# A nanobody interface with a DUF1934 protein, residue by residue

The target is the DUF1934 domain-containing protein from *Ligilactobacillus faecis*.

Target sequence: MVVKAQEVTITLKTIQTQANDVEEYDLETKGELFQKGETLYLRYEEELEGQTVKTTFKIKDEQLLLTRRERALSSSLDLRPGQLTTTRYQTQYGALYLEVNCLKYTFKRVDEKTGQLKATYELSNGQEILGKYKLRLQFKA

Starting nanobody, numbered sequentially along the chain: QVQLQESGGGLVQAGGSLRLSCAASGNITSRTIFGWYRQAPGKEREFVAAIVPFDFTFYADSVKGRFTISRDNAKNTVYLQMNSLKPEDTAVYYCASGGGRYWGQGTQVTVSS

Predicted complex (target, then binder):
């Protein structure tokens, strides 16, 4: 059953550690929240460097699928706690494949229009860790 | 926006080496993709090398093993190390970013026989 999308305010914070460099990404924006079956969808767009970036969170109790699409780059991040997965970064020059190790994932919903999720994960090339990430997202109507 | 400025071009004998630099203005992140392209007289601009997230690199077949792209994010600078140069490498070399959205003005590389 497809329900109508609900506009929500999204607050996202990501802390990325790569080697010794720490970067923070903070976003507050409007997005769409809707439910299809057991999957909760959260979508939003943002303008970065003159390009529209479309982001979708497909949220389940034990899995988060995060996709990002922009003109020259697309990626899909499949976070399943305790499991290794593969992400694919598609560029105009070729595809990259990285391993994803999801260390923690929690999703808590206050009501149909309010919730938060947290994830901790690592990206690697199979030999060394390329980055460590802590992601916190909140949404509310 | 991004502004790009190439430097390091010049005249070099065949078999020699040259390093090009591309200075970028603005904040450069691990997501930023840079490319080098070249255009010889009377020919279309062609791909040379690219560097993408996590410092993965791609090269045109004609330059593999001879050219190396790298970057220094602290200096917002991308490099192209060119070794074993051939007269066929003679061209104006351009730095590009944003998947081809932003371009520098180019630097001339001339390889003499």
């Amino acid at each position: 059953m497809v329900v109508k999308a609900q506009e929500v305010t999204i607050t996202l914070k990501t802390i990325q550690t790569q080697a010794n460099d720490v970067e923070e990404y903070d976003l507050e924006t409007k997005g769409e929240l809707f439910q299809k079956g057991e999957t909760l969808y959260l979508r939003y767009e943002e303008e970065l460097e003159g390009q529209t970036v479309k982001t979708t969170f497909k949220i389940k109790d034990e899995q988060l699928l995060l996709t990002r699409r922009e003109r020259a780059l697309s990626s899909s991040l499949d976070l399943r706690p305790g499991q290794l997965t593969t992400t694919r970064y598609q560029t105009q020059y070729g595809a990259l494949y990285l391993e994803v190790n999801c260390l923690k994932y929690t999703f808590k919903r206050v009501d149909e229009k309010t919730g938060q999720l947290k994830a901790t994960y690592e990206l690697s090339n199979g030999q060394e860790i390329l980055g460590k990430y802590k992601l916190r997202l909140q949404f509310k109507a | 926006q991004v502004q790009l400025q190439e430097s390091g071009g010049g005249l070099v004998q065949a078999g020699g080496s040259l390093r090009l630099s591309c200075a970028a203005s603005g904040n450069i992140t691990s997501r930023t993709i840079f490319g080098w392209y070249r255009q010889a007289p009377g020919k279309e601009r062609e791909f040379v090398a690219a560097i993408v997230p996590f410092d993965f690199t791609f090269y045109a077949d004609s330059v593999k093993g001879r050219f190396t792209i790298s970057r220094d994010n602290a200096k917002n600078t991308v490099y192209l190390q060119m070794n074993s140069l051939k007269p066929e490498d003679t061209a104006v070399y351009y730095c590009a970013s944003g998947g081809g959205r932003y371009w520098g003005q180019g630097t001339q590389v001339t390889v003499s026989s």

Every structure and binding effect described here is predicted by computation, not measured.

## CDR1 and the polar edge

The first candidate is Ser30Asn in CDR1, where the serine only grazes the target's Gln16, Gln18 and Glu23. It comes out level in the prediction, so the starting design remains the reference, the best so far and the base for further mutations. Asn30 hydrogen-bonds to target Gln18, perhaps merely replacing a bond to water.

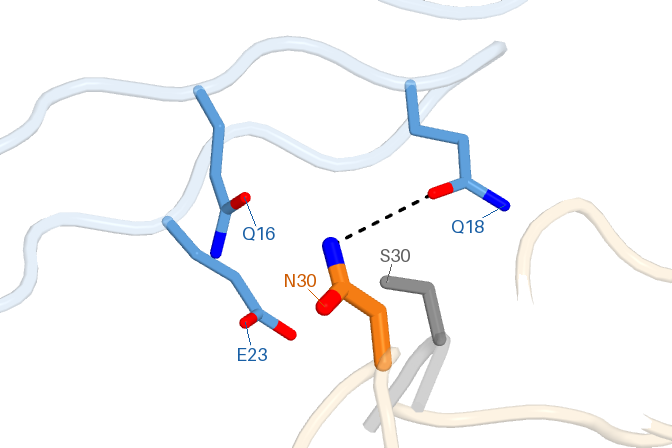
Ser30Asn, with the old side chain gray, the new one orange, and target Gln16, Gln18 and Glu23 blue. Dashes in these pictures mark polar contacts in a single prediction; the text follows the consensus of the predictions, so the two can differ.

Ser30Arg changes the same serine, together with Gly100Asp at a CDR3 glycine that has no lasting target contact. Predicted binding hardly moves, and neither is kept. Arg30 forms salt bridges with target Asp21 and Glu23, and Asp100 with target Arg71. The cost of stripping water from these charges may cancel their attraction.

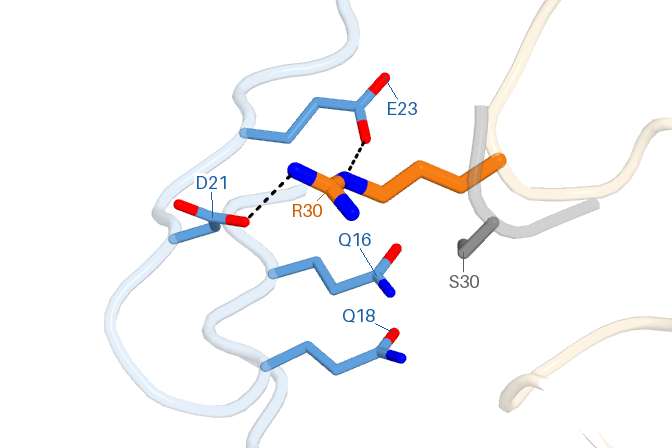
Ser30Arg beside target Gln16, Gln18, Asp21 and Glu23.

## The CDR2 and CDR3 contact surfaces

Next come Thr29Ser and Phe54Tyr. Thr29 just brushes target Glu23, whereas Phe54, in CDR2, nestles among target Gln18, Tyr89, Leu98, Leu123 and Leu130. The pair is predicted to diminish binding and is dropped. Tyr54 keeps target Leu98 and Leu123 and reaches Tyr133, but loses the other partners. A hydroxyl probably suits this greasy patch poorly, though the two mutations are not separated.

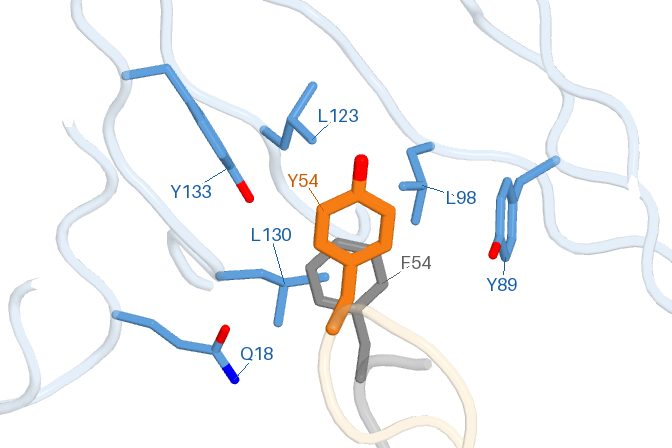
Phe54Tyr among target Gln18, Tyr89, Leu98, Leu123, Leu130 and Tyr133.

Gly98Arg and Gly100Asn put side chains on two CDR3 glycines, whose only contact is a faint one between Gly98 and target Gln51. This candidate comes out ahead in the prediction and becomes the reference. Arg98 makes a salt bridge with target Glu49 and a backbone hydrogen bond to Gln51, while Asn100 skims target Gln92 and Tyr93. Together they plausibly give an underused loop a polar foothold.

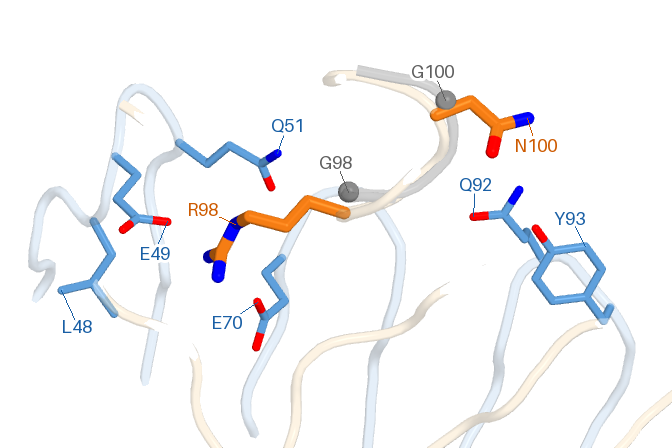
Gly98Arg and Gly100Asn with target Leu48, Glu49, Gln51, Glu70, Gln92 and Tyr93.

Phe56Gly removes a CDR2 ring that lies against target Leu96, Leu98 and Leu130. In the prediction it falls behind, and the reference stands. Glycine scarcely reaches target Leu96, and the nanobody's Phe54 loses target Leu130. The ring seems both to cover the leucines and to support its neighbor.

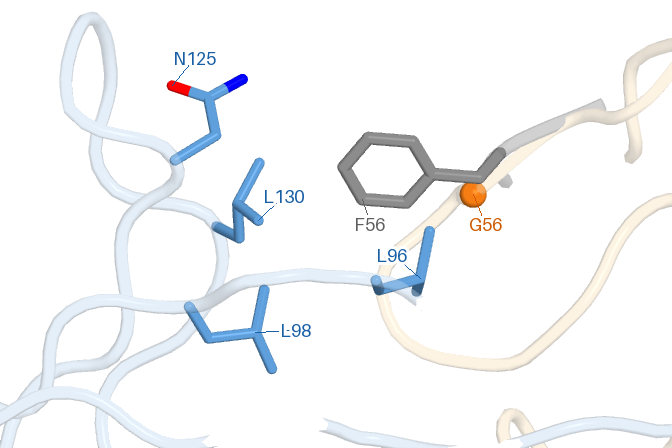
Phe56Gly beside target Leu96, Leu98, Asn125 and Leu130.

Phe56Tyr alters that same ring, alongside Ala50Gly at a CDR2 alanine resting on target Tyr93. The combination is predicted to boost binding, and both mutations enter the reference. Tyr56 stays on target Leu96. Gly50 has little contact with target Tyr93, but the nanobody's Val52 now meets that ring, and its Ile33 and Asn100 engage target Gln92. Losing the methyl may let this target loop settle closer, although neither mutation can be credited alone.

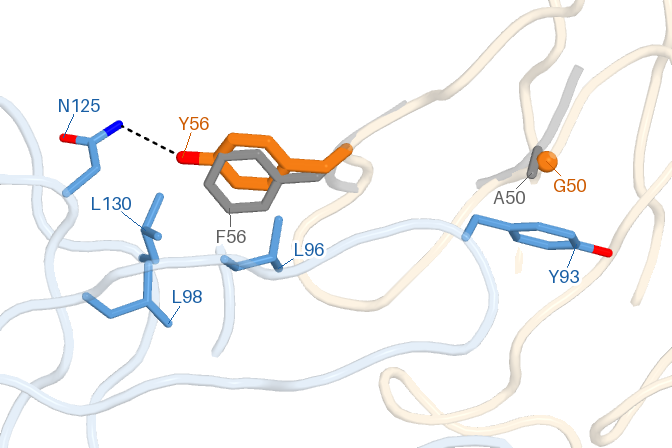
Phe56Tyr and Ala50Gly with target Tyr93, Leu96, Leu98, Asn125 and Leu130.

## Around target Asp21 and Glu23

Thr29Ser is now paired with Ser30Lys. Thr29 lightly touches target Glu23, and in this reference Ser30 hydrogen-bonds to target Gln16 and Glu23. The prediction is essentially unchanged, and so the reference stays. Ser29 makes no stable contact, while Lys30 forms salt bridges with target Asp21 and Glu23. One set of polar contacts apparently replaces another of similar worth.

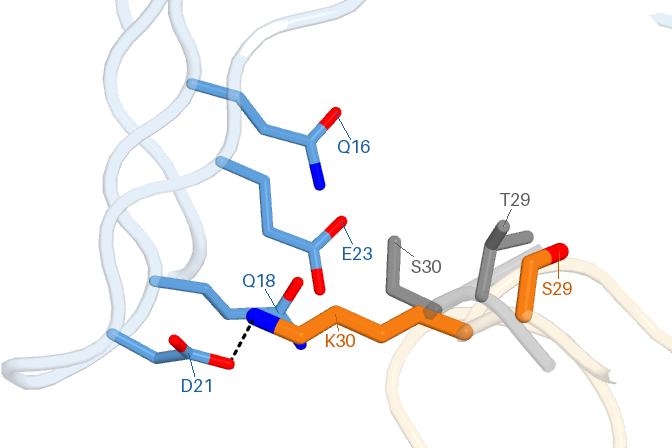
Ser30Lys and Thr29Ser near target Gln16, Gln18, Asp21 and Glu23.

## Target Tyr93 and the neighboring leucines

Gly50Ile and Pro53Met enlarge two CDR2 residues, the glycine beside target Tyr93 and a proline lying on target Leu73. The candidate comes out far behind in the prediction and is discarded. Ile50 presses on target Thr91 and Tyr93, Met53 meets target Tyr89, and the nanobody shifts, its Ile33 losing target Ala72 and Thr91. Added bulk at either site could be displacing it.

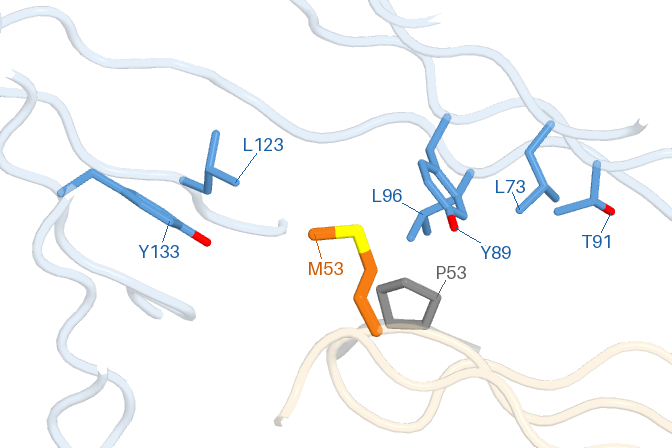
Pro53Met among target Leu73, Tyr89, Thr91, Leu96, Leu123 and Tyr133.

Another candidate combines Arg31Lys with Tyr56Gly. Arg31, in CDR1, forms a salt bridge with target Glu70, touches Leu73 and lies near the like-charged Arg68; Tyr56 covers target Leu96. These mutations are predicted to diminish binding sharply and are not kept. No reliable arrangement of the complex emerges, so contacts cannot explain the result, though the earlier glycine at 56 makes the missing ring a suspect.

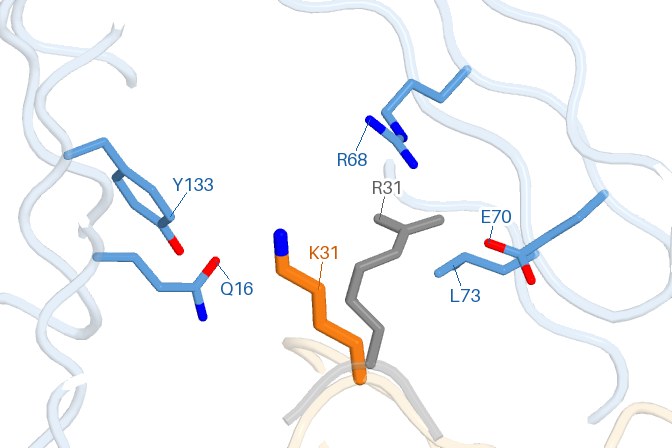
Arg31Lys, laid onto the reference's pose, with target Gln16, Arg68, Glu70, Leu73 and Tyr133.

Tyr56Arg, on its own, exchanges the ring over target Leu96 for a long, charged side chain. It lands far behind in the prediction, so tyrosine stays. Again the nanobody cannot be placed with confidence. Since glycine also fares poorly here, the target's leucines probably favor an aromatic face.

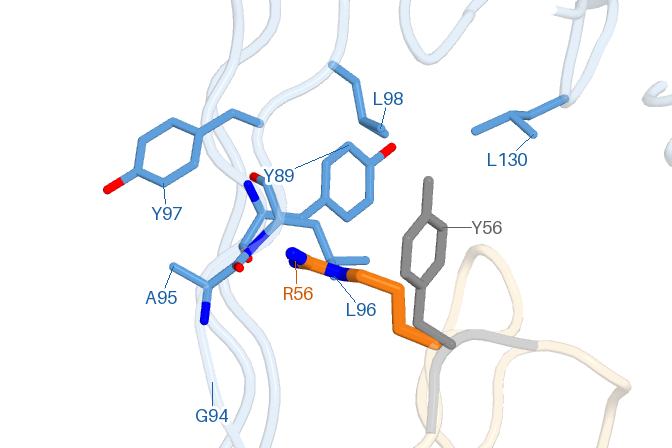
Tyr56Arg, laid onto the reference's pose, near target Tyr89, Leu96, Leu98 and Leu130.

With Gly50Ser, the only change is at the glycine that grazes target Tyr93. It is predicted to diminish binding greatly, and glycine is retained. Ser50 contacts that tyrosine, but the nanobody's Val52 loses it, Ile33 leaves target Gln92, and Arg98 loses its backbone bond to target Gln51. Even a small side chain appears to prop the surfaces apart, so a new contact can cost more than it brings.

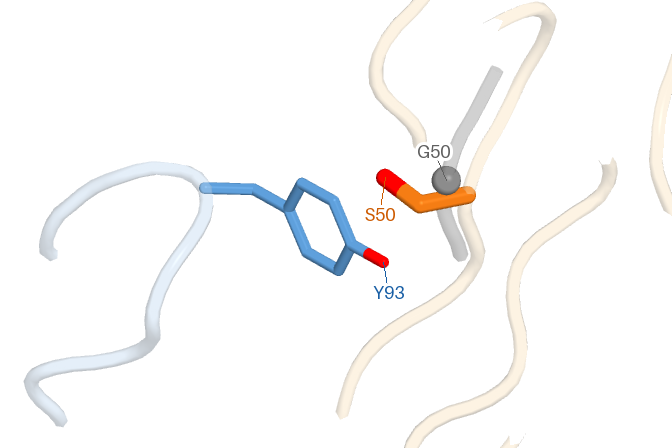
Gly50Ser beside target Tyr93.

Asn27Val and Val52Phe follow. Asn27, in CDR1, makes a backbone hydrogen bond to target Glu49, and Val52 fits against target Thr91, Tyr93 and Leu96. The prediction puts this candidate far behind, leaving the reference in place. There is no trustworthy pose to inspect. Phenylalanine may be too large for the valine's space, but the CDR1 change could also contribute.

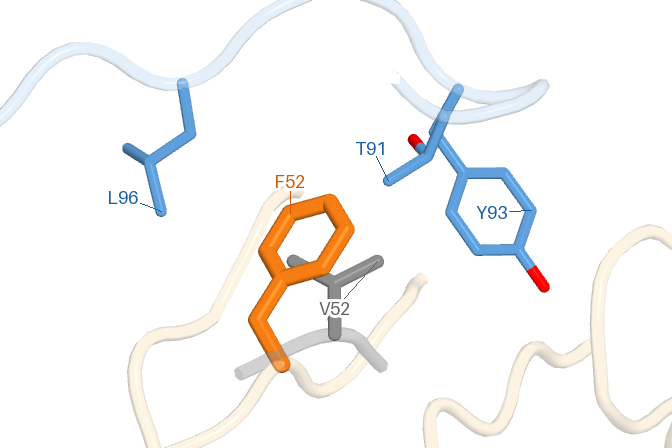
Val52Phe with target Thr91, Tyr93 and Leu96.

Phe54Ile replaces the ring lying among target Tyr89, Leu98, Leu123 and Leu130, while Tyr102Arg replaces a CDR3 tyrosine hydrogen-bonded to the backbone of target Glu49. The pair comes out behind in the prediction and is set aside. Ile54 holds only target Leu98 and Leu130, and Arg102 finds no steady partner. Thinner hydrophobic coverage, the lost hydrogen bond, or both may be responsible.

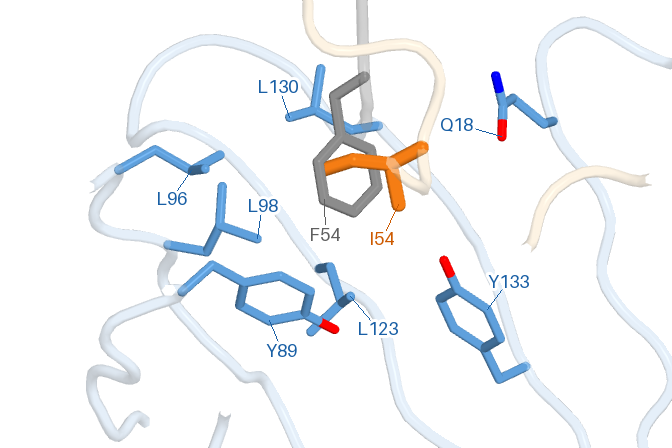
Phe54Ile among target Gln18, Tyr89, Leu96, Leu98, Leu123, Leu130 and Tyr133.

## CDR1 between target Glu49 and Tyr93

Thr32Ser trims a methyl from a CDR1 residue with no persistent target contact. This mutation is predicted to boost binding and joins the reference. Ser32 hydrogen-bonds to target Glu49, perhaps because the smaller residue orients its hydroxyl more freely. The nanobody's Pro53 gains target Tyr89 and its Arg98 gains target Leu48, while Ile33 loses target Thr91. Its Arg31 moves onto target Tyr25, giving up the Glu70 salt bridge but also escaping the like charge of Arg68.

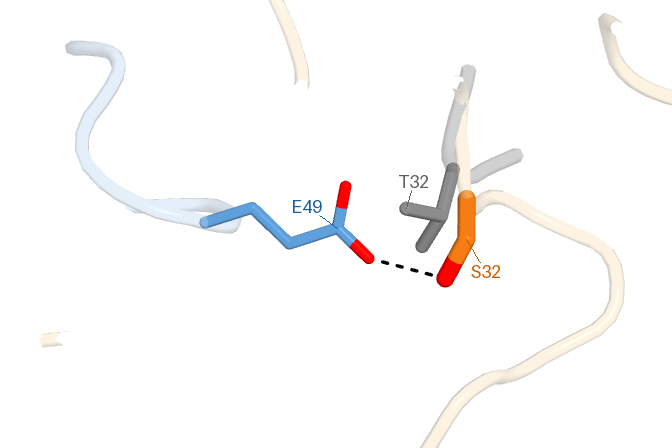
Thr32Ser beside target Glu49.

Ile33Tyr and Val52Ala enlarge one side chain and shrink another. Ile33 lies against target Ala72, Leu73, Gln92 and Tyr93, and Val52 against target Thr91 and Tyr93. The candidate trails far behind in the prediction and is not adopted. Tyr33 contacts only target Leu73 and Thr91, Ala52 falls out of contact, and the nanobody's framework Tyr37 loses its hydrogen bond to target Tyr93. Together the mutations seem to disrupt the seat for that target ring.

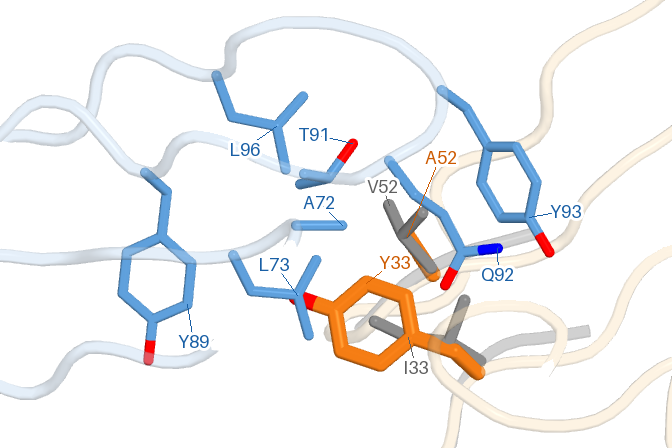
Ile33Tyr and Val52Ala with target Ala72, Leu73, Tyr89, Thr91, Gln92, Tyr93 and Leu96.

## The whole interface

The best design carries Thr32Ser, Ala50Gly, Phe56Tyr, Gly98Arg and Gly100Asn. It comes out far ahead of the start in the prediction, with a confidently modelled interface.

Final sequence: QVQLQESGGGLVQAGGSLRLSCAASGNITSRSIFGWYRQAPGKEREFVAGIVPFDYTFYADSVKGRFTISRDNAKNTVYLQMNSLKPEDTAVYYCASRGNRYWGQGTQVTVSS

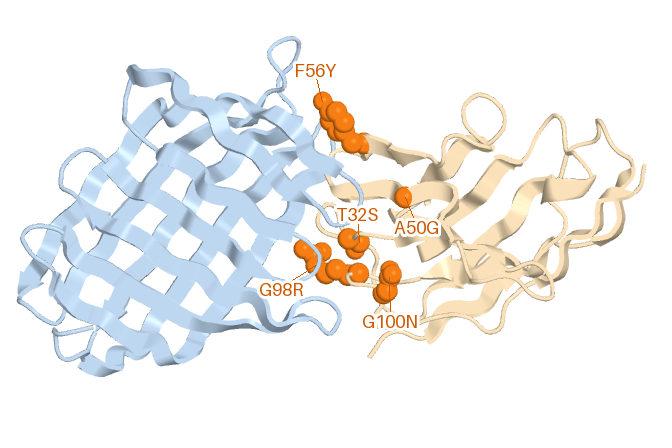
The final complex, with the target pale blue, the nanobody pale orange, and side chains that differ from the start as orange spheres.

The predictions favor a snug seat for target Tyr93, built from the nanobody's Ile33, Tyr37, Phe47, Val52 and Phe58, with glycine at 50 leaving room. Beside it they favor aromatic rings over the target's leucine patch: phenylalanine at nanobody position 54, and at 56 a tyrosine, which in the final model also hydrogen-bonds to target Asn125.

Around this core, the favored contacts are polar. The nanobody's Arg98 pairs with target Glu49 and Glu70, its small Ser32 bonds to that same Glu49, and its Asn100 bonds to target Gln92 and Tyr93. Salt bridges from nanobody position 30 bring no evident predicted gain.

On the nanobody, the single mutations argue against even a small side chain such as serine at 50, and against losing the ring at 56. The paired mutations suggest, less certainly, that replacing Phe54 or resizing Ile33, Val52 or Pro53 is also best avoided.